User: How does a nanobody grip a surface where acidic side chains, which are costly to pull out of water, lie beside greasy ones? The target is ketohydroxyglutarate aldolase from Marinovum, possibly a single domain of it.

Target: MSDVTLKIVLDDAHRDKSDEVCRALEAAGLRIEDSIPAIGVIFGTADSENLARVKQTRGVLEAEPEAQYQLPPFDSDQPQ

Starting nanobody: EVQLVESGGGLVQAGGSLRLSCVASGIDISKYLMAWYRQPPGNERDWVATIYRRWLLYADSVKGRFTVSRDNAKNTLYLQMNSLEPEDTATYYCWDDRRGIWGQGTLVTVSS

A model of the two together, with the target as the first chain:
Amino acid sequence: MSDVTLKIVLDDAHRDKSDEVCRALEAAGLRIEDSIPAIGVIFGTADSENLARVKQTRGVLEAEPEAQYQLPPFDSDQPQ
Amino acid sequence: EVQLVESGGGLVQAGGSLRLSCVASGIDISKYLMAWYRQPPGNERDWVATIYRRWLLYADSVKGRFTVSRDNAKNTLYLQMNSLEPEDTATYYCWDDRRGIWGQGTLVTVSS
């Protein structure tokens, strides 16, 4: 299991309700790190198994993971 | 003690460029969300740009003209402002979100 850092964009109806959405995101497993309330953006980290729950939280328009990502060491069959 | 000191503001003609600096002390800016805001005369502070991890975010009004960056060796946040317009006239502030602190501001005046 691994943590994934996410940029959360709120829909228009919830941009001014960030406190409510933050509470719901925390309940879905997001550990909130920072936010930009002026544009409805929340940054946080969640375990990868909770990604669907975070993305499905009411008020969330999109959830973009940070692009950095490491494949499991296994290859060609040989792990690294 | 954490301090943020902005500099680089001044008077510039429309179409010109300026680079603002925010020198931080007491905090390692490479690890935290840092942002630029601006306050036009007689108006509220508006968000301009944010740098956090690999994300660079910009207000629509400055996209393509402004670039936020940081130099970790100098613990300094930058805002490169190109194609300046009179509407960019404001006091520009850097912001450290973790500590919730502002710098003192640097005035940018863009004349037509």

Model: In general, it must cover the nonpolar atoms while giving buried polar groups new partners. This site consists mostly of strands, with target Ile36, Ile39 and Phe43 amid Glu33, Asp34, Glu64 and Glu66. All structures and binding outcomes here are predictions, with no measured affinities behind them. Numbering is sequential along each chain, without an antibody scheme, and substitutions are always in the binder.

User: What happens with Tyr52 to Leu and Arg54 to Gly, both in CDR2?

Model: A large predicted loss. In the starting design, Tyr52 hydrogen-bonds to target Glu33 and rests against Phe43, while Arg54 touches target Gln68. Leucine cannot make that bond and glycine has no side chain, but the mutant has no reliable pose to check.

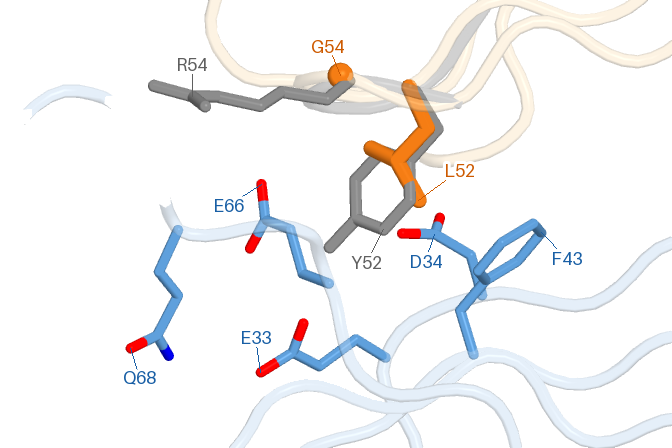
Tyr52 to Leu and Arg54 to Gly near target Glu33, Phe43 and Gln68, with old side chains gray, new ones orange and target residues blue. Here and below, any dashes link polar atoms that lie close in one sampled model; a bond that most other predictions lack is treated as absent in the text.

User: And Tyr52 to Pro with Leu57 to Ser?

Model: The calculation strongly disfavors it. No trustworthy complex emerges. Proline removes the aromatic ring and may distort CDR2, while serine offers less surface than the leucine lying against target Lys7.

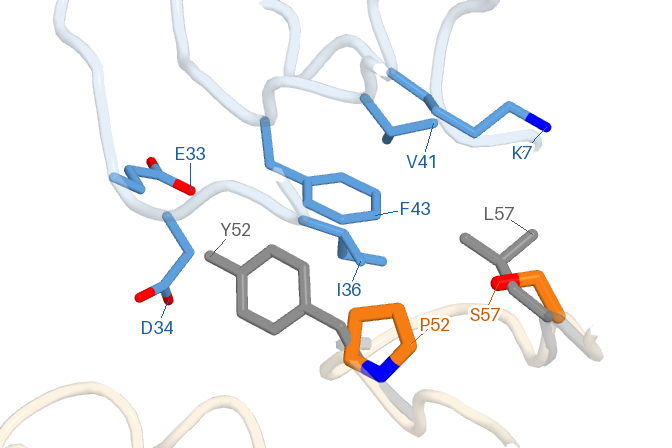
Tyr52 to Pro and Leu57 to Ser, overlaid on the earlier pose, near target Lys7, Glu33 and Phe43.

User: What about Thr50 to Trp and Leu57 to Glu?

Model: Predicted binding is much weaker. Thr50 normally meets target Ile36, where tryptophan may be too bulky. Glutamate could in principle pair with target Lys7, but the mutant's placement is too uncertain to tell.

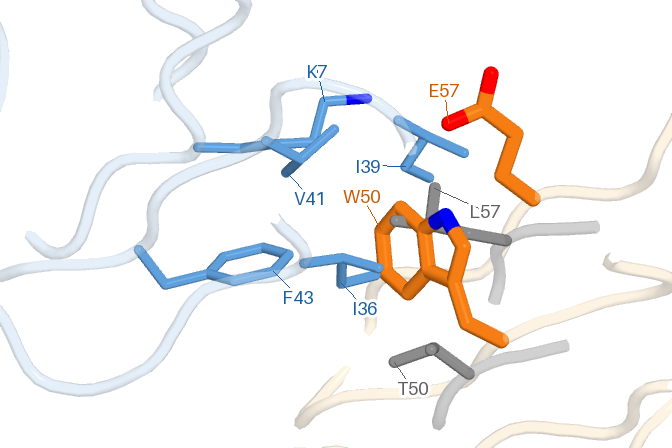
Thr50 to Trp and Leu57 to Glu beside target Lys7, Ile36 and Ile39.

User: Arg53 to Glu, with Arg98 to Gln in CDR3?

Model: This is predicted to weaken binding sharply, leaving no dependable pose. Arg53 forms salt bridges with target Glu33 and Glu66, so reversing its charge plausibly turns attraction into repulsion. Arg98 only grazes target Asp34.

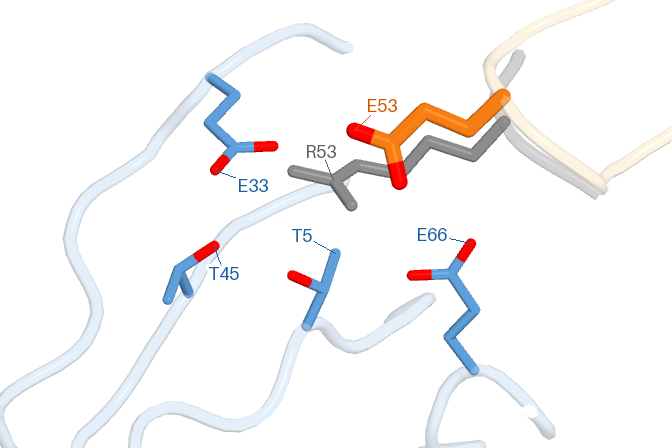
Arg53 to Glu, overlaid on the earlier pose, near target Thr5, Glu33 and Glu66.

User: How about Asp97 to Asn and Arg99 to Asn, both in CDR3?

Model: A predicted gain, making this the best design so far. Asp97 sat close to the like charge of target Asp34. The neutral Asn97 hydrogen-bonds to that residue and to the backbone of target Ser35, though framework Trp47 loses touch with target Ile36. Position 99 has no lasting contact either way, so Asn97 is the likelier cause. Both substitutions carry forward.

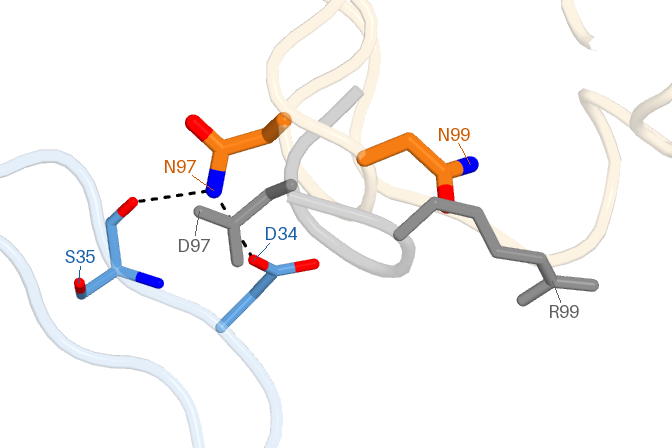
Asp97 to Asn and Arg99 to Asn, with target Asp34 and Ser35.

User: Then Arg53 to Tyr, with Asn97 back to Asp?

Model: The predicted loss is large. Tyr53 still lies against target Thr5 and Glu66 but cannot form salt bridges, and Asp97 trades its hydrogen bonds for the old charge conflict with target Asp34. Both changes probably hurt on this acidic surface.

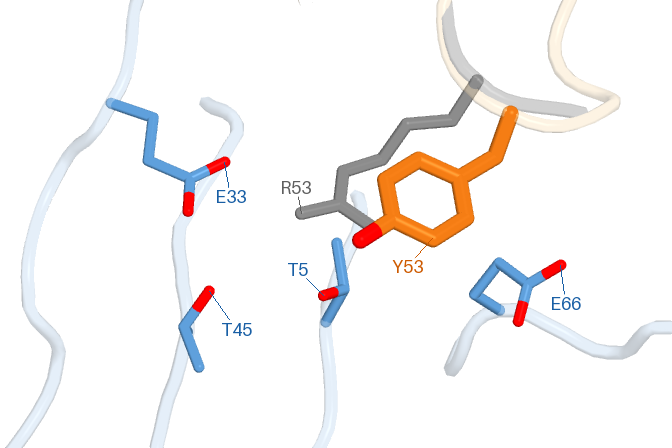
Arg53 to Tyr beside target Thr5, Glu33 and Glu66.

User: Tyr52 to Arg and Arg54 to Pro?

Model: Predicted binding is weaker. Arg52 forms salt bridges with target Glu33 and Asp34 and still meets Phe43, but neighboring Arg53 loses its own bridge to that glutamate. Pro54 lacks the hydrogen bonds that Arg54 now makes to target Glu66 and Ala67. The new charge pairs apparently fail to compensate.

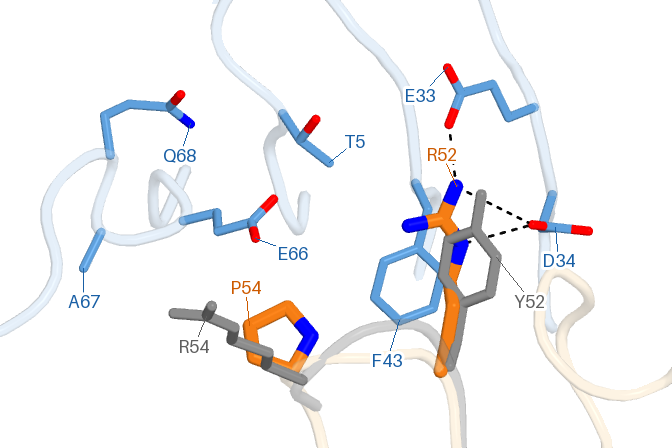
Tyr52 to Arg and Arg54 to Pro near target Glu33, Asp34, Phe43 and Glu66.

User: What of Tyr52 to Asn and Arg53 to Gly?

Model: The pair is heavily disfavored by the calculation. There is no credible pose, perhaps because it removes both the ring against target Phe43 and the positive charge between target Glu33 and Glu66.

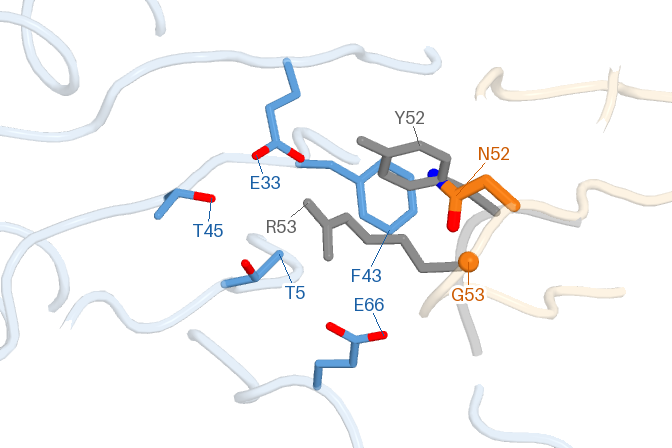
Tyr52 to Asn and Arg53 to Gly, overlaid on the earlier pose, near target Glu33, Phe43 and Glu66.

User: Leu56 to Tyr in CDR2, with Gly100 to Lys in CDR3?

Model: This is predicted to strengthen binding, and it becomes the best design so far. Leu56 had no regular partner, whereas the longer tyrosine reaches target Gln78. Lys100, like the glycine, makes no persistent contact, though its charge might suit an acidic target. Their contributions cannot be separated.

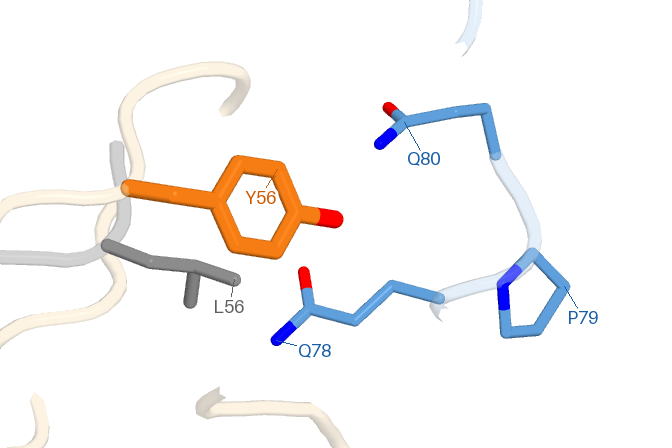
Leu56 to Tyr near target Gln78, Pro79 and Gln80.

User: Leu33 to Glu in CDR1, plus Tyr52 to Asp and Tyr58 to Gln?

Model: Predicted binding is far weaker, with no well-defined complex. Binder Leu33 covers target Asp34, Ile36 and Phe43, and Tyr52 bonds to target Glu33, so both new acids would face like charges and nonpolar groups. Tyr58 had no stable contact to lose.

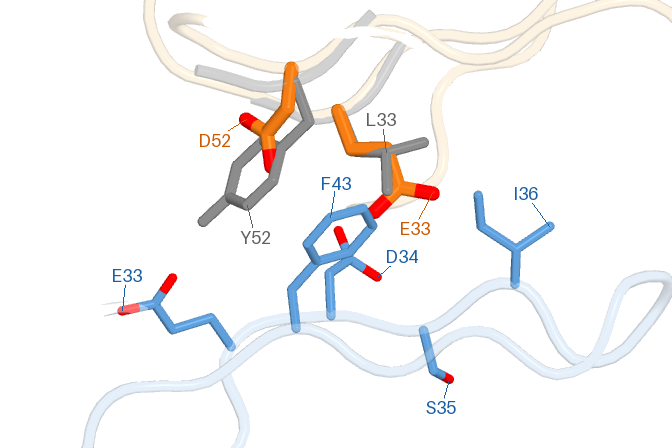
Binder Leu33 to Glu and Tyr52 to Asp, overlaid on the earlier pose, near target Glu33, Asp34, Ile36 and Phe43.

User: Tyr52 to Phe, Tyr56 to Leu and Arg98 to Lys?

Model: A predicted loss. Phe52 keeps the ring against target Phe43 but lacks the hydroxyl that bonds to Glu33. Leu56 gives up target Gln78, while Lys98 brushes target Asp34 as arginine did. Either missing interaction could explain it.

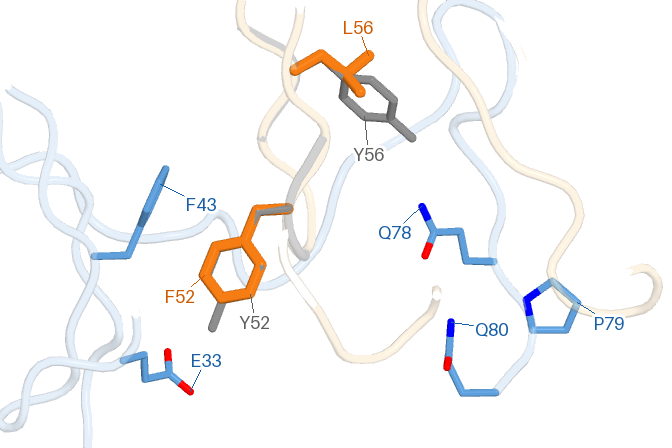
Tyr52 to Phe and Tyr56 to Leu, with target Glu33, Phe43 and Gln78.

User: How do Arg54 to Trp and Trp55 to Asn fare?

Model: They are predicted to weaken binding greatly, and the binder cannot be placed reliably. Trp55 nestles among target Thr5, Leu6, Lys7, Phe43 and Glu64 through Glu66, hydrogen-bonding to Glu64. Asparagine is probably too small and polar for that space. Arg54's contact with target Glu66 may suffer too.

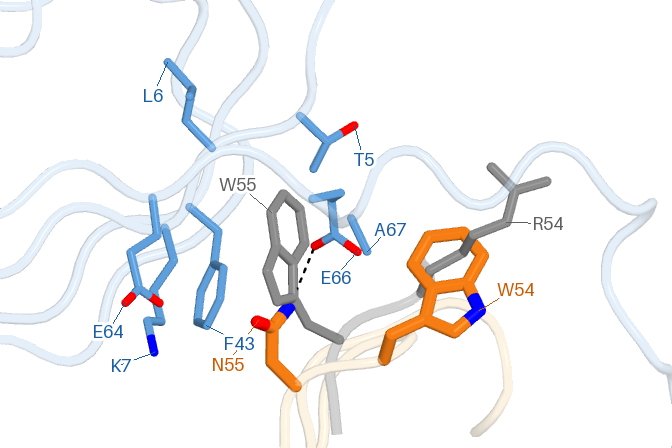
Arg54 to Trp and Trp55 to Asn near target Lys7, Phe43, Glu64 and Glu66.

User: And Trp55 to Lys with Tyr56 to Leu?

Model: The calculation disfavors this by a wide margin, again without a convincing pose. Despite the nearby acids, a flexible lysine presumably cannot replace a broad ring, and target Lys7 may repel it. Tyr56 is also gone from beside target Gln78.

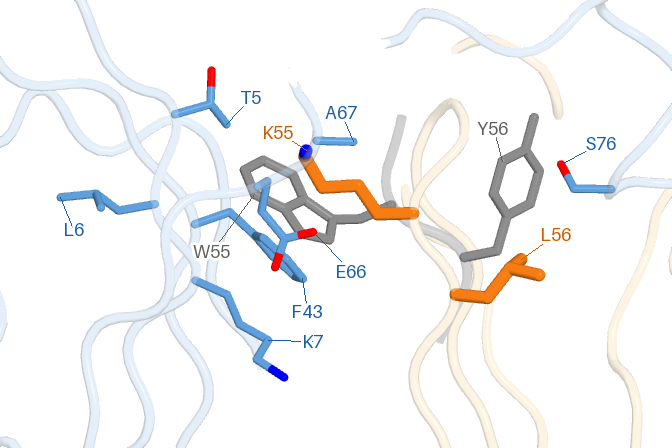
Trp55 to Lys and Tyr56 to Leu near target Lys7, Phe43 and Glu66.

User: Tyr56 to Gly and Asn97 to Tyr?

Model: A large predicted loss follows. Gly56 no longer reaches target Gln78. Tyr97 bonds to the backbone of target Glu33 but forfeits asparagine's bonds to Asp34 and Ser35. Binder Leu33 also leaves target Ile36, suggesting that the interface shifts.

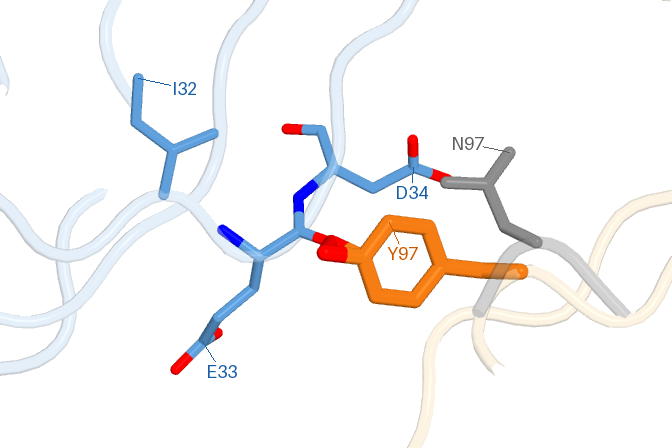
Asn97 to Tyr near target Ile32, Glu33 and Asp34, with the old binder overlaid on the new pose.

User: Thr50 to Glu with Arg54 to Tyr?

Model: Predicted binding is much weaker. Glu50 still meets target Ile36 but brings a negative charge near Asp34. Tyr54 stays against target Glu66 without arginine's backbone hydrogen bond. Binder Leu33 loses target Ile36 and Phe43, and Tyr52 loses its bond to target Glu33, so repulsion may be unsettling the neighbors.

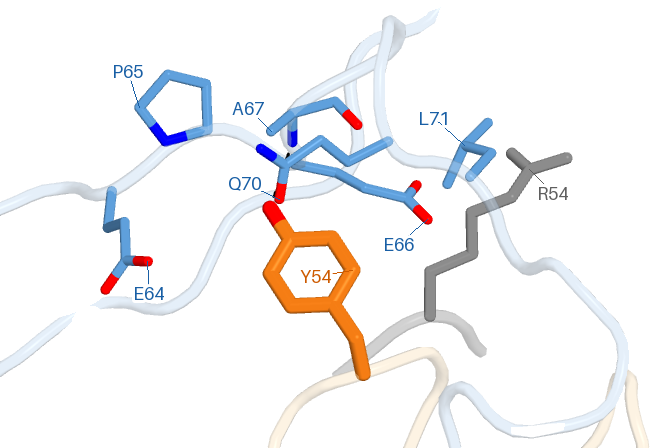
Arg54 to Tyr near target Glu66, Ala67 and Leu71.

User: Tyr32 to Asn and Leu33 to Val in CDR1, with Leu57 to Ile?

Model: The calculation favors this mutant, now the best design so far. Binder Val33 covers target Asp34, Ile36 and Phe43 just as leucine did. Ile57 only skims target Lys7 and Phe43, and binder position 32 has no regular partner before or after. The contacts do not explain the gain.

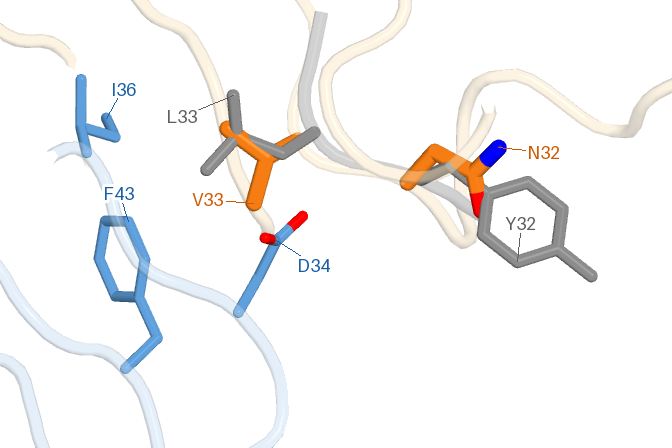
Binder Tyr32 to Asn and Leu33 to Val, with target Asp34, Ile36 and Phe43.

User: Tyr52 to Ile, Arg53 to Lys and Ile57 to Met?

Model: The predicted loss is severe, and no pose is dependable. Isoleucine cannot hydrogen-bond to target Glu33. Lysine keeps the charge but may not reproduce Arg53's salt bridge to target Glu66. Ile57 had little contact to lose.

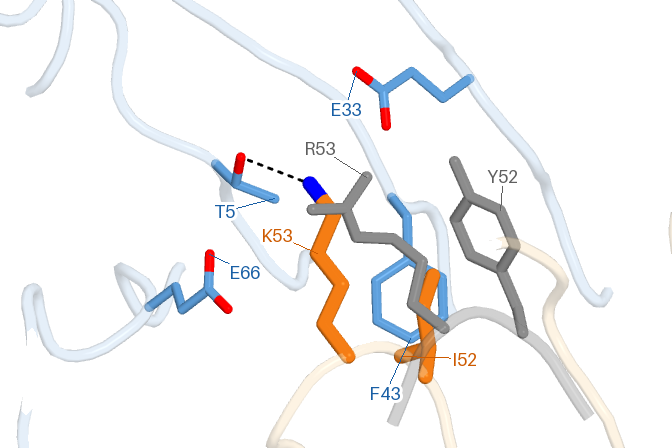
Tyr52 to Ile and Arg53 to Lys near target Glu33, Phe43 and Glu66.

User: Tyr52 to His and Arg98 to Gln?

Model: These are predicted to weaken binding substantially. His52 touches target Phe43 but makes no bond to Glu33, perhaps being too short. Gln98 lacks the backbone hydrogen bond that Arg98 now makes to target Asp34, and Asn97 loses its bond to target Ser35.

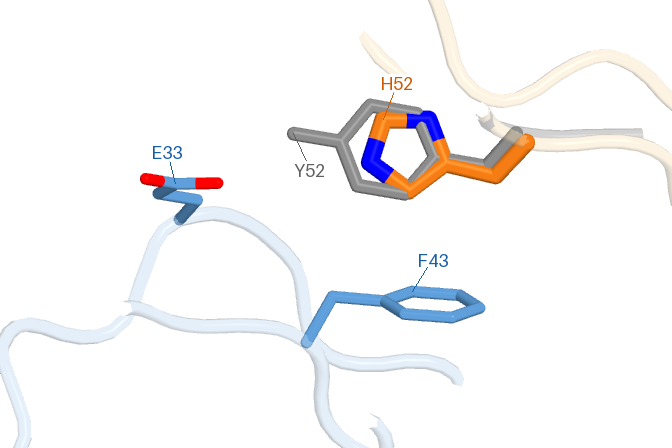
Tyr52 to His beside target Glu33 and Phe43.

User: Arg54 to Tyr with Trp55 to Phe?

Model: Predicted binding is essentially unchanged, so the best design so far stays. Phe55 keeps most of tryptophan's contacts but loses target Glu64 and that hydrogen bond. Tyr54 gains a backbone bond to target Glu66 and reaches Leu71, which may compensate. Its tolerance here points toward Glu50 as the earlier problem, although the surrounding sequence differs.

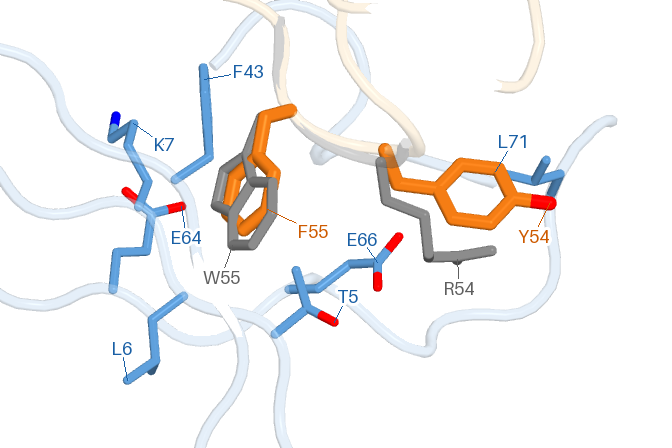
Arg54 to Tyr and Trp55 to Phe near target Phe43, Glu64, Glu66 and Leu71, with the old binder overlaid on the new pose.

User: Which design is best overall, and what does this target want?

Model: The best carries Asn32, Val33, Tyr56, Ile57, Asn97, Asn99 and Lys100. Its predicted binding is far stronger than the start's, with a confidently modelled interface.

Final nanobody: EVQLVESGGGLVQAGGSLRLSCVASGIDISKNVMAWYRQPPGNERDWVATIYRRWYIYADSVKGRFTVSRDNAKNTLYLQMNSLEPEDTATYYCWDNRNKIWGQGTLVTVSS

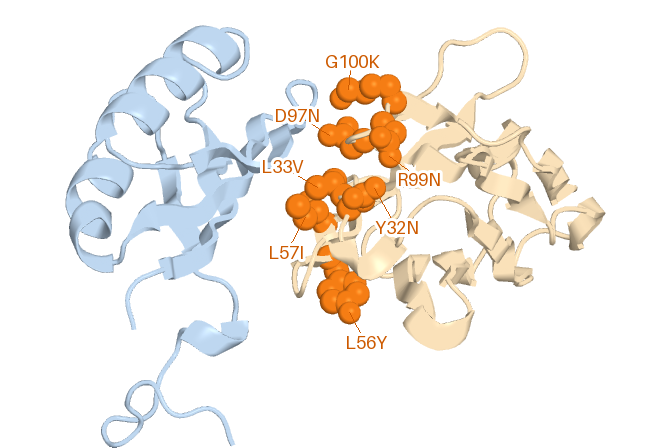
The final complex, with the target pale blue, the binder pale orange and side chains that differ from the start as orange spheres.

The predictions favor an aromatic ring at binder position 55, tryptophan or possibly phenylalanine, between target Lys7, Phe43 and Glu66. They favor Tyr52, whose ring meets target Phe43 while its hydroxyl bonds to Glu33, and Arg53, paired with target Glu66. Every mutant replacing Tyr52 or Arg53 is disfavored, though each carries other substitutions too.

Binder Val33, Thr50 and Trp47 cover the nonpolar patch of target Ile36, Ile39 and Phe43. Beside target Asp34, the predictions favor a compact, neutral hydrogen-bonding side chain at binder position 97, supported by the backbone of Arg98. Position 54 appears more adaptable, and Tyr56 may help, although its contact with target Gln78 is not among the final design's steady ones.

The calculation argues against acids at binder positions 33, 50, 52, 53 and 97, bulky rings at 50 or 97, and giving up the ring at 55.